Nanobody variants against an archaeal sulfur carrier protein

A histidine just past the end of a helix marks this site, with tyrosines of the starting nanobody gathered around it. The target is the molybdopterin synthase sulfur carrier subunit from a Euryarchaeota archaeon. Every structure and binding outcome here is a computer prediction, and none has been measured.

Target sequence: MGEDSEYHRAIKVKLLLFGSIAEIFGRKNLEVAVEYGTTVNQLISRFHLSDKILSGIKIAVEGQIIDDLDIQLRDSSEIALMPPFSGG

Starting nanobody: EVQLVESGGGLVQAGGSLRLSCAASGFTVSNALNYWYRQAPGKEREWVAAIYAGGITKYADSVKGRFTISRDNSKNTVYLQMNSLKPEDTAVYYCNVYLFTESNIAEEYWGQGTQVTVSS

Residues are numbered sequentially along each chain, with no antibody numbering scheme. The histidine is the target's H48. Every change is made in the nanobody, and each variant is compared with the current lead, initially the starting design.

Problem: If A53V were made in CDR2, would predicted binding suffer?

Solution: No, it would improve greatly. Valine keeps alanine's backbone hydrogen bond with target I24 and adds contact with target F25 and G26, probably filling space that a methyl group leaves empty. Nanobody K58 also gains a salt bridge to target D51. This variant becomes the current lead.

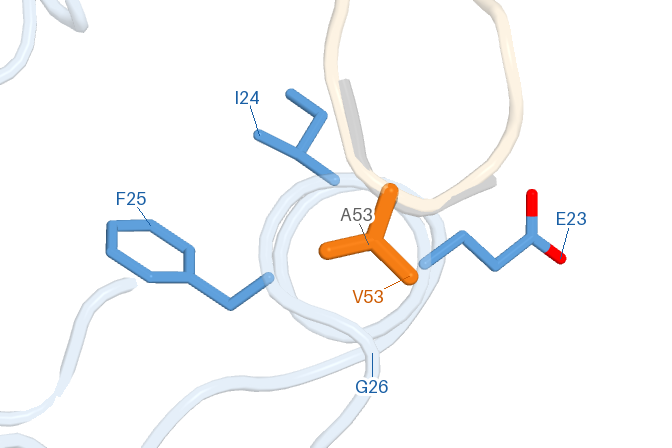
A53V beside target E23, I24, F25 and G26, with the old side chain gray, the new one orange and target residues blue. Dashes in these pictures mark polar contacts in a single prediction; the discussion ignores those that don't recur across predictions.

Problem: What would you expect I105T, in CDR3, to do to binding?

Solution: Probably weaken it. Isoleucine and threonine both only graze target E31, so the contacts do not explain the predicted decline. I105 stays.

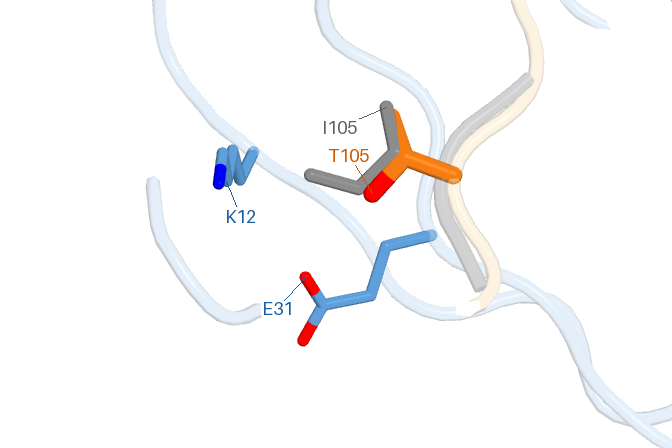
I105T with target K12 and E31.

Problem: Is binding lost with Y35V, in CDR1?

Solution: Yes, predicted binding declines sharply. Tyrosine rests against target H48 and hydrogen-bonds to the backbone of target F47. Valine still meets the histidine but has no hydroxyl for that bond, and nanobody L33 loses contact with target F25. Tyrosine's reach and polar tip both seem useful.

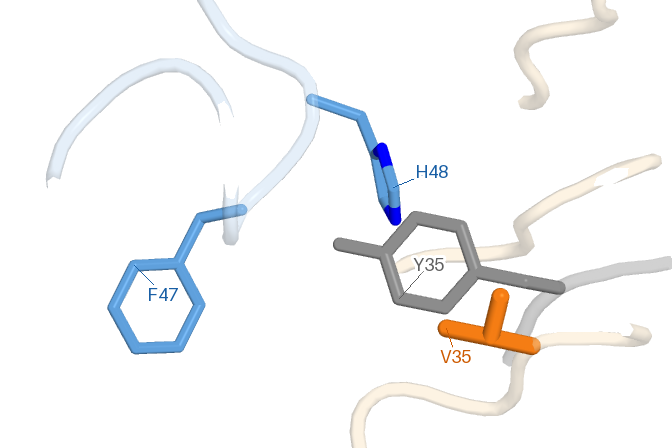
Y35V with target F47 and H48.

Problem: Is the Y52L variant, in CDR2, a gain or a loss for binding?

Solution: A large predicted loss. Tyrosine lies against target I24, whereas the leucine variant cannot be placed reliably on the target. Hydrophobic character alone appears insufficient, though there are no dependable new contacts to show why.

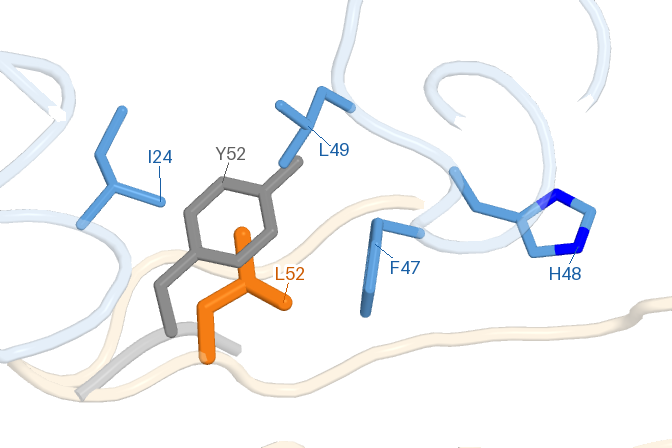
Y52L with target I24, F47, H48 and L49.

Problem: If N104S were made in CDR3, would predicted binding suffer?

Solution: Yes, it would. Asparagine hydrogen-bonds to target R27 and to both the side chain and backbone of target N29. Serine keeps the R27 bond, along with contact to target L30 and backbone pairing with target E31, but loses N29. It is probably too short to replace an amide that both donates and accepts hydrogen bonds.

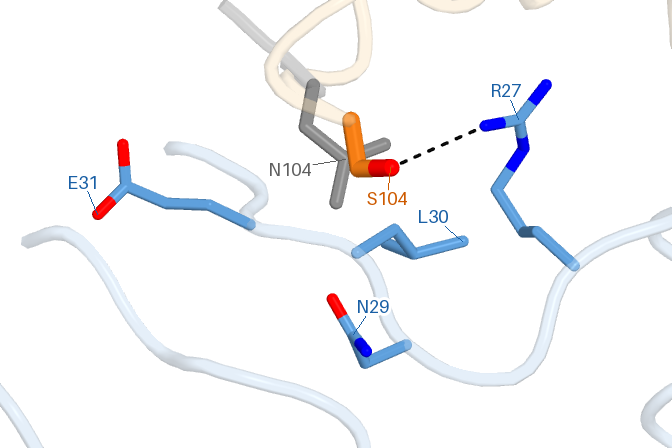
N104S with target R27, N29, L30 and E31.

Problem: What would you expect G54T, in CDR2, to do to binding?

Solution: Probably nothing. Glycine's backbone hydrogen bond with target E23 gives way to threonine resting against that residue, perhaps an even trade. The salt bridge from nanobody K58 to target D51 also disappears, suggesting it is dispensable. The current lead keeps glycine.

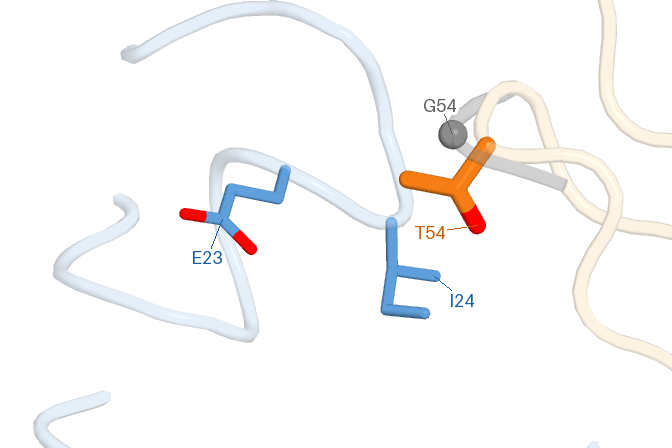
G54T with target E23 and I24.

Problem: Is binding lost with F100Q, in CDR3?

Solution: Yes, predicted binding falls steeply. Phenylalanine nestles against target F25, R27 and L30, while the glutamine variant has no trustworthy modelled position. A flexible, polar side chain seems a poor match for a patch formed by hydrophobic residues and an arginine.

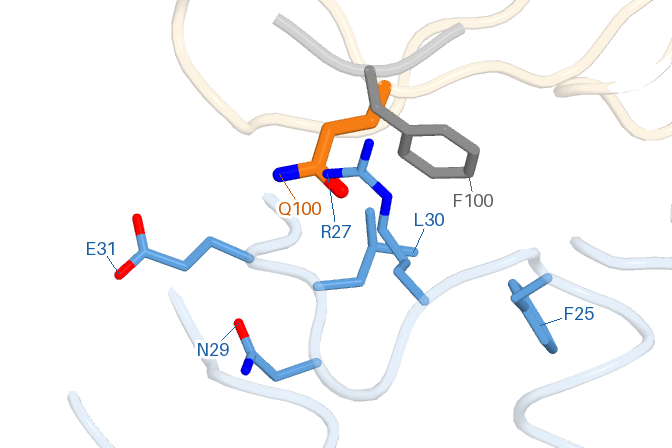
F100Q with target F25, R27, N29, L30 and E31.

Problem: Is the Y35L variant, in CDR1, a gain or a loss for binding?

Solution: A predicted loss, though milder than with valine. Leucine only brushes target H48 and cannot hydrogen-bond to the backbone of target F47. Nanobody Y52 picks up a bond to that backbone, which may soften the loss. Neither aliphatic replacement matches Y35.

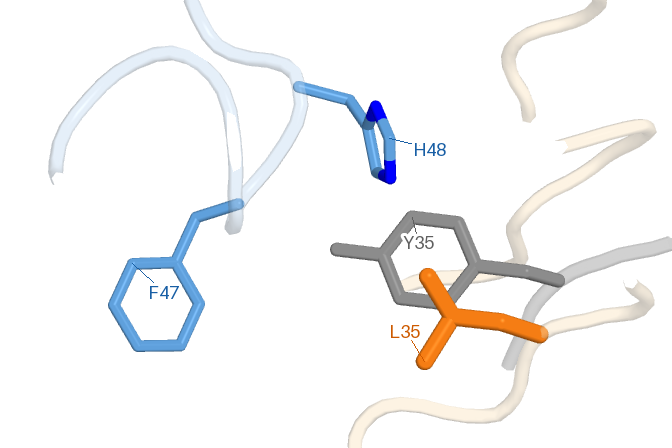
Y35L with target F47 and H48.

Problem: If V53W were made in CDR2, would predicted binding suffer?

Solution: Yes, badly. Tryptophan keeps valine's backbone bond with target I24 and its contacts with target F25 and G26. Elsewhere, nanobody Y98 gains a hydrogen bond to target R46 and the K58 salt bridge goes. These contacts hardly explain so large a drop, but the bulky ring may fit awkwardly.

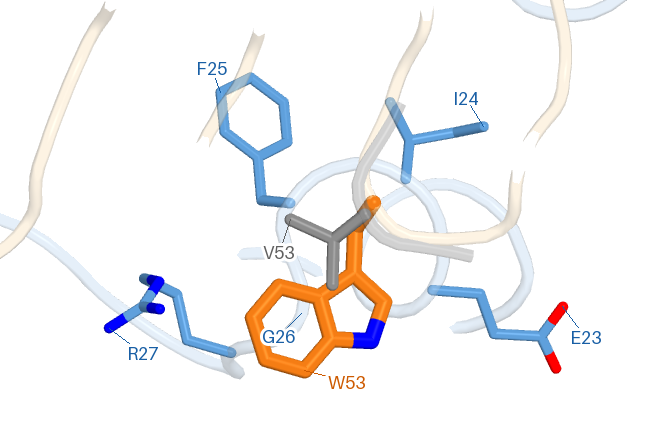
V53W with target E23, I24, F25, G26 and R27.

Problem: What would you expect V53T, in CDR2, to do to binding?

Solution: Probably weaken it greatly. Threonine adds hydrogen bonds to the backbone of target E23 and I24 and still meets target F25, but loses target G26. Since it is nearly valine's shape, polarity is the likely problem: the new bonds may not repay the cost of stripping water from a hydroxyl.

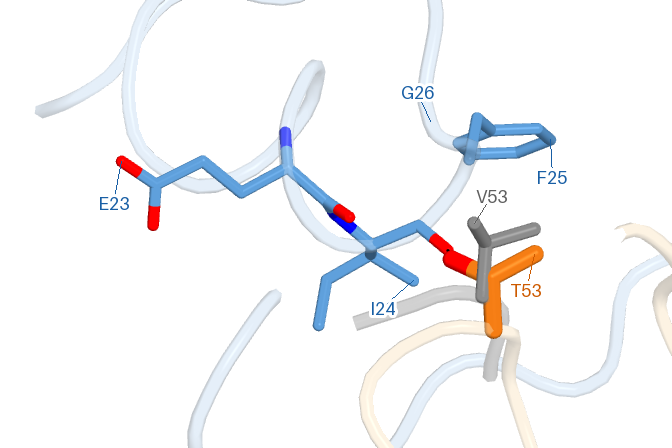
V53T with target E23, I24, F25 and G26.

Problem: Is binding lost with F100L, in CDR3?

Solution: Yes, predicted binding drops heavily. Leucine keeps contact with target R27 and L30 but no longer reaches target F25. New hydrogen bonds from the nanobody backbone at positions 100 and 101 to R27 do not compensate. A flat ring may suit this surface better than a branched chain.

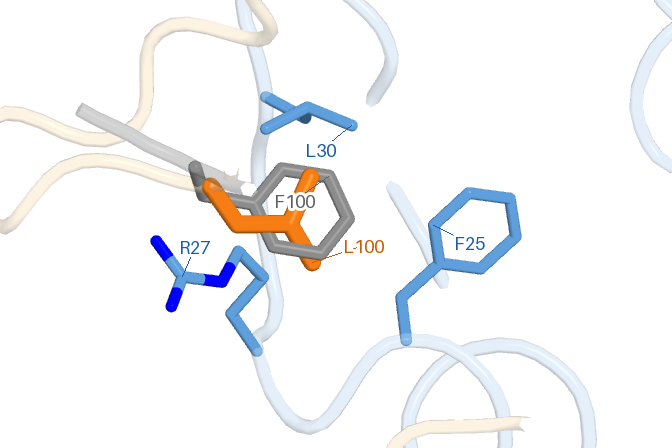
F100L with target F25, R27 and L30.

Problem: Is the L33F variant, in CDR1, a gain or a loss for binding?

Solution: A large predicted loss. Both side chains touch target I24, F25 and F47, but the surroundings shift. Nanobody V53 loses target G26 and nanobody N104 loses its bond to the backbone of target N29, while other contacts form. The larger ring may be nudging neighboring loops out of position.

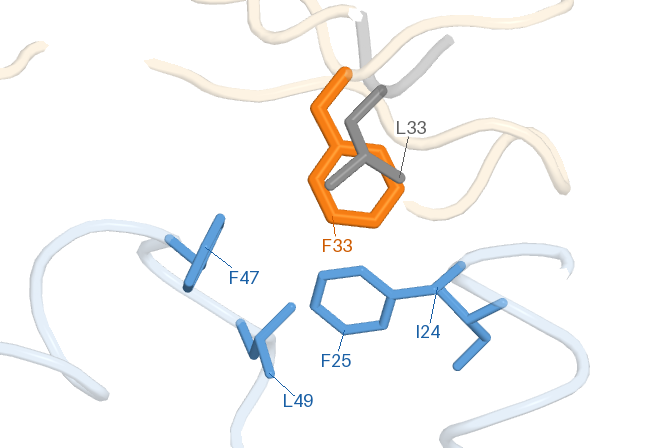
L33F with target I24, F25, F47 and L49.

Problem: If F100I were made in CDR3, would predicted binding suffer?

Solution: Yes, severely. Isoleucine touches target F25 and R27, and its backbone bonds to R27, but it misses target L30. Leucine and isoleucine each cover only part of the patch, which supports a need for the breadth of an aromatic ring.

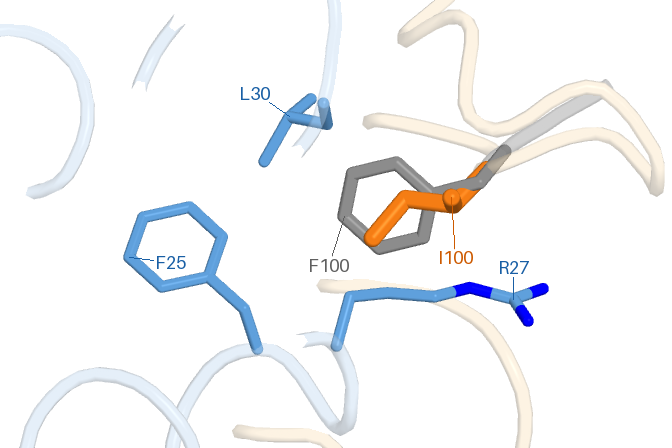
F100I with target F25, R27 and L30.

Problem: What would you expect N104Y, in CDR3, to do to binding?

Solution: Probably weaken it greatly. Asparagine fits closely against the target's N29 to E31 strand and bonds to target R27 and N29. With tyrosine, the modelled complex is too uncertain to interpret. Taken with serine, this suggests that both the size and the bonding pattern of the amide matter.

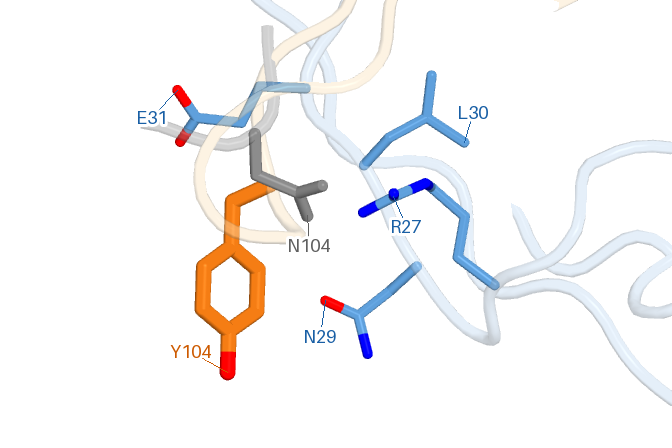
N104Y with target R27, N29, L30 and E31.

Problem: Is binding lost with I105P, in CDR3?

Solution: Yes, predicted binding declines sharply. Proline touches target K12, E31 and V32, where isoleucine only skims E31. However, neighboring nanobody N104 loses its hydrogen bonds to target R27 and N29. Proline's rigid ring probably distorts a segment that needs to lie alongside the target strand.

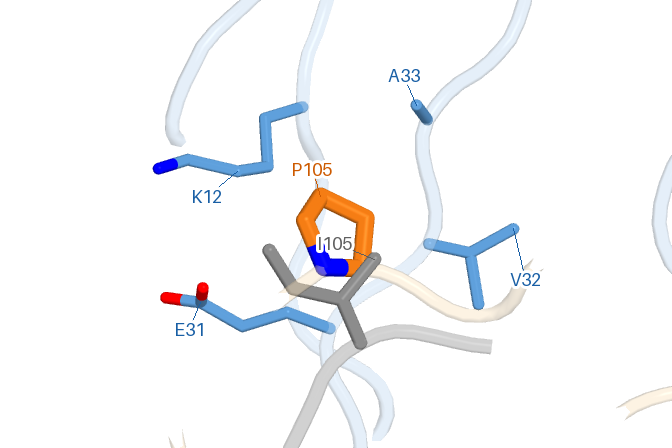
I105P with target K12, E31, V32 and A33.

Problem: Is the G54S variant, in CDR2, a gain or a loss for binding?

Solution: A predicted gain. Serine gives up glycine's backbone bond with target E23 and only lightly touches E23 and I24, while nanobody F100 loses contact with target F25. The contacts do not account for the improvement. Serine might steady the loop without threonine's extra bulk. This variant, carrying A53V and G54S, becomes the current lead.

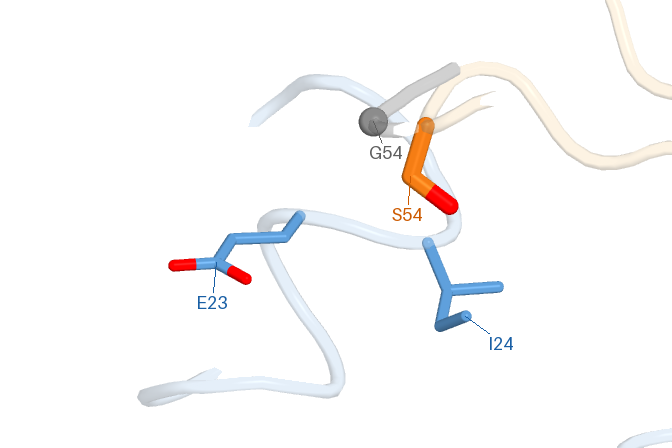
G54S with target E23 and I24.

Problem: If K58N were made in CDR2, would predicted binding suffer?

Solution: No, it would improve. Lysine bonds to the backbone of target L49 and touches L49 and S50. Asparagine keeps the S50 contact and bonds to the backbone of target H48 instead. Nanobody Y52 trades a bond to the target backbone at S50 for one at F47, and nanobody S54 gains a backbone bond with target I24. The shorter, neutral side chain may let CDR2 settle more snugly. K58N joins the current lead.

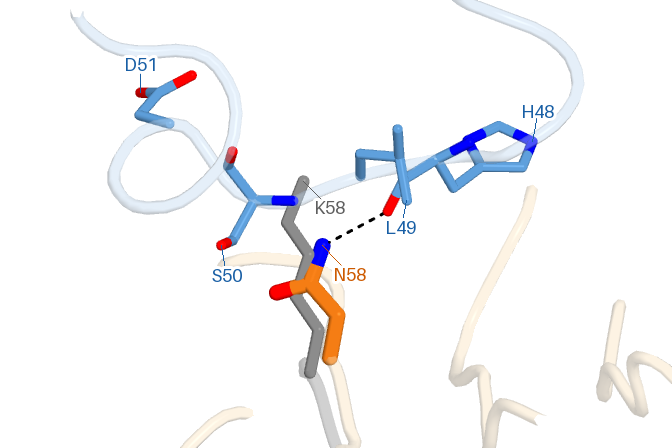
K58N with target H48, L49, S50 and D51.

Problem: What would you expect F100Y, in CDR3, to do to binding?

Solution: Probably nothing. Tyrosine preserves the ring's contacts with target R27 and L30 and adds a hydrogen bond to the backbone of target F25. Possibly offsetting this, nanobody N104 loses its bond to the backbone of target N29, and nanobody A106 loses target V32. Either ring seems to serve, and F100 stays.

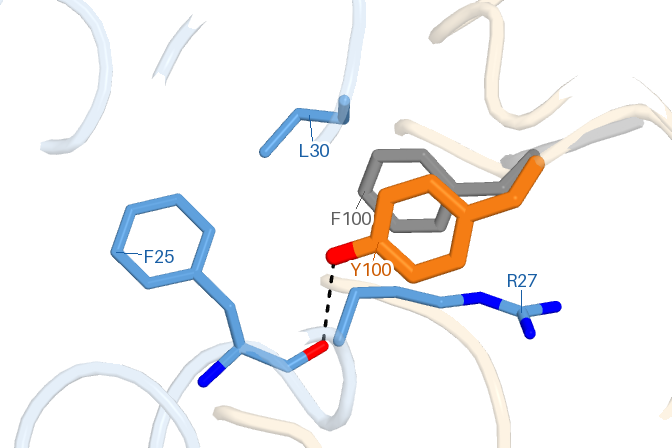
F100Y with target F25, R27 and L30.

Problem: Is binding lost with I105T, in CDR3, now that the current lead includes G54S and K58N?

Solution: No, predicted binding is about the same. Isoleucine now rests against target E31, and threonine makes only glancing contact. The contacts do not show why this change was costly earlier and is neutral here, but its effect seems to depend on the rest of the design. I105 stays.

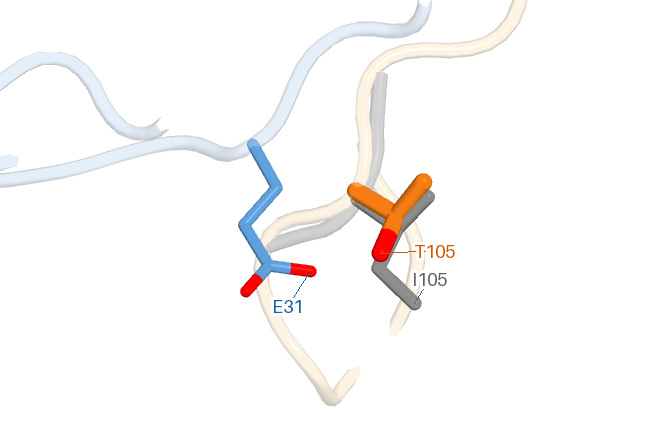
I105T with target E31.

The best design overall carries A53V, G54S and K58N, all in CDR2. It is predicted to bind far better than the starting nanobody, and its interface is modelled with confidence.

Final nanobody: EVQLVESGGGLVQAGGSLRLSCAASGFTVSNALNYWYRQAPGKEREWVAAIYVSGITNYADSVKGRFTISRDNSKNTVYLQMNSLKPEDTAVYYCNVYLFTESNIAEEYWGQGTQVTVSS

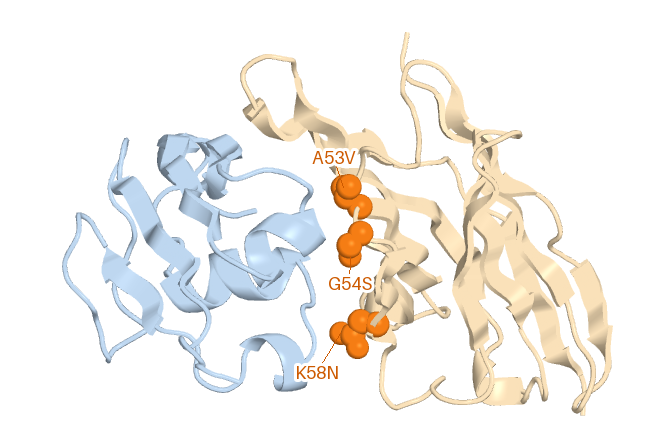
The whole final complex, with the target pale blue, the nanobody pale orange and the side chains that differ from the start as orange spheres.

Around target F47 and H48, the predictions favor tyrosines that combine broad contact with hydrogen bonding, at nanobody positions 35 and 52. Nanobody Y37, W47 and Y98 also contact this region, though they were never varied. Nearby, the neutral amide of N58 is preferred to lysine.

Around target I24 to G26, they favor modest size: leucine at nanobody position 33, nonpolar valine at 53 and serine at 54. Against target R27 and L30, position 100 wants an aromatic ring. Along the target's N29 to V32 strand, asparagine is favored at 104, with the backbones of N104 and A106 pairing with target E31 and isoleucine the safest choice between them.

The predictions argue against aliphatic replacements at nanobody positions 35, 52 and 100, large rings at 33, 53 and 104, threonine at 53, glutamine at 100, serine at 104 and proline at 105. On this target, a side chain of suitable shape and polarity is a better guide to predicted binding than an added contact.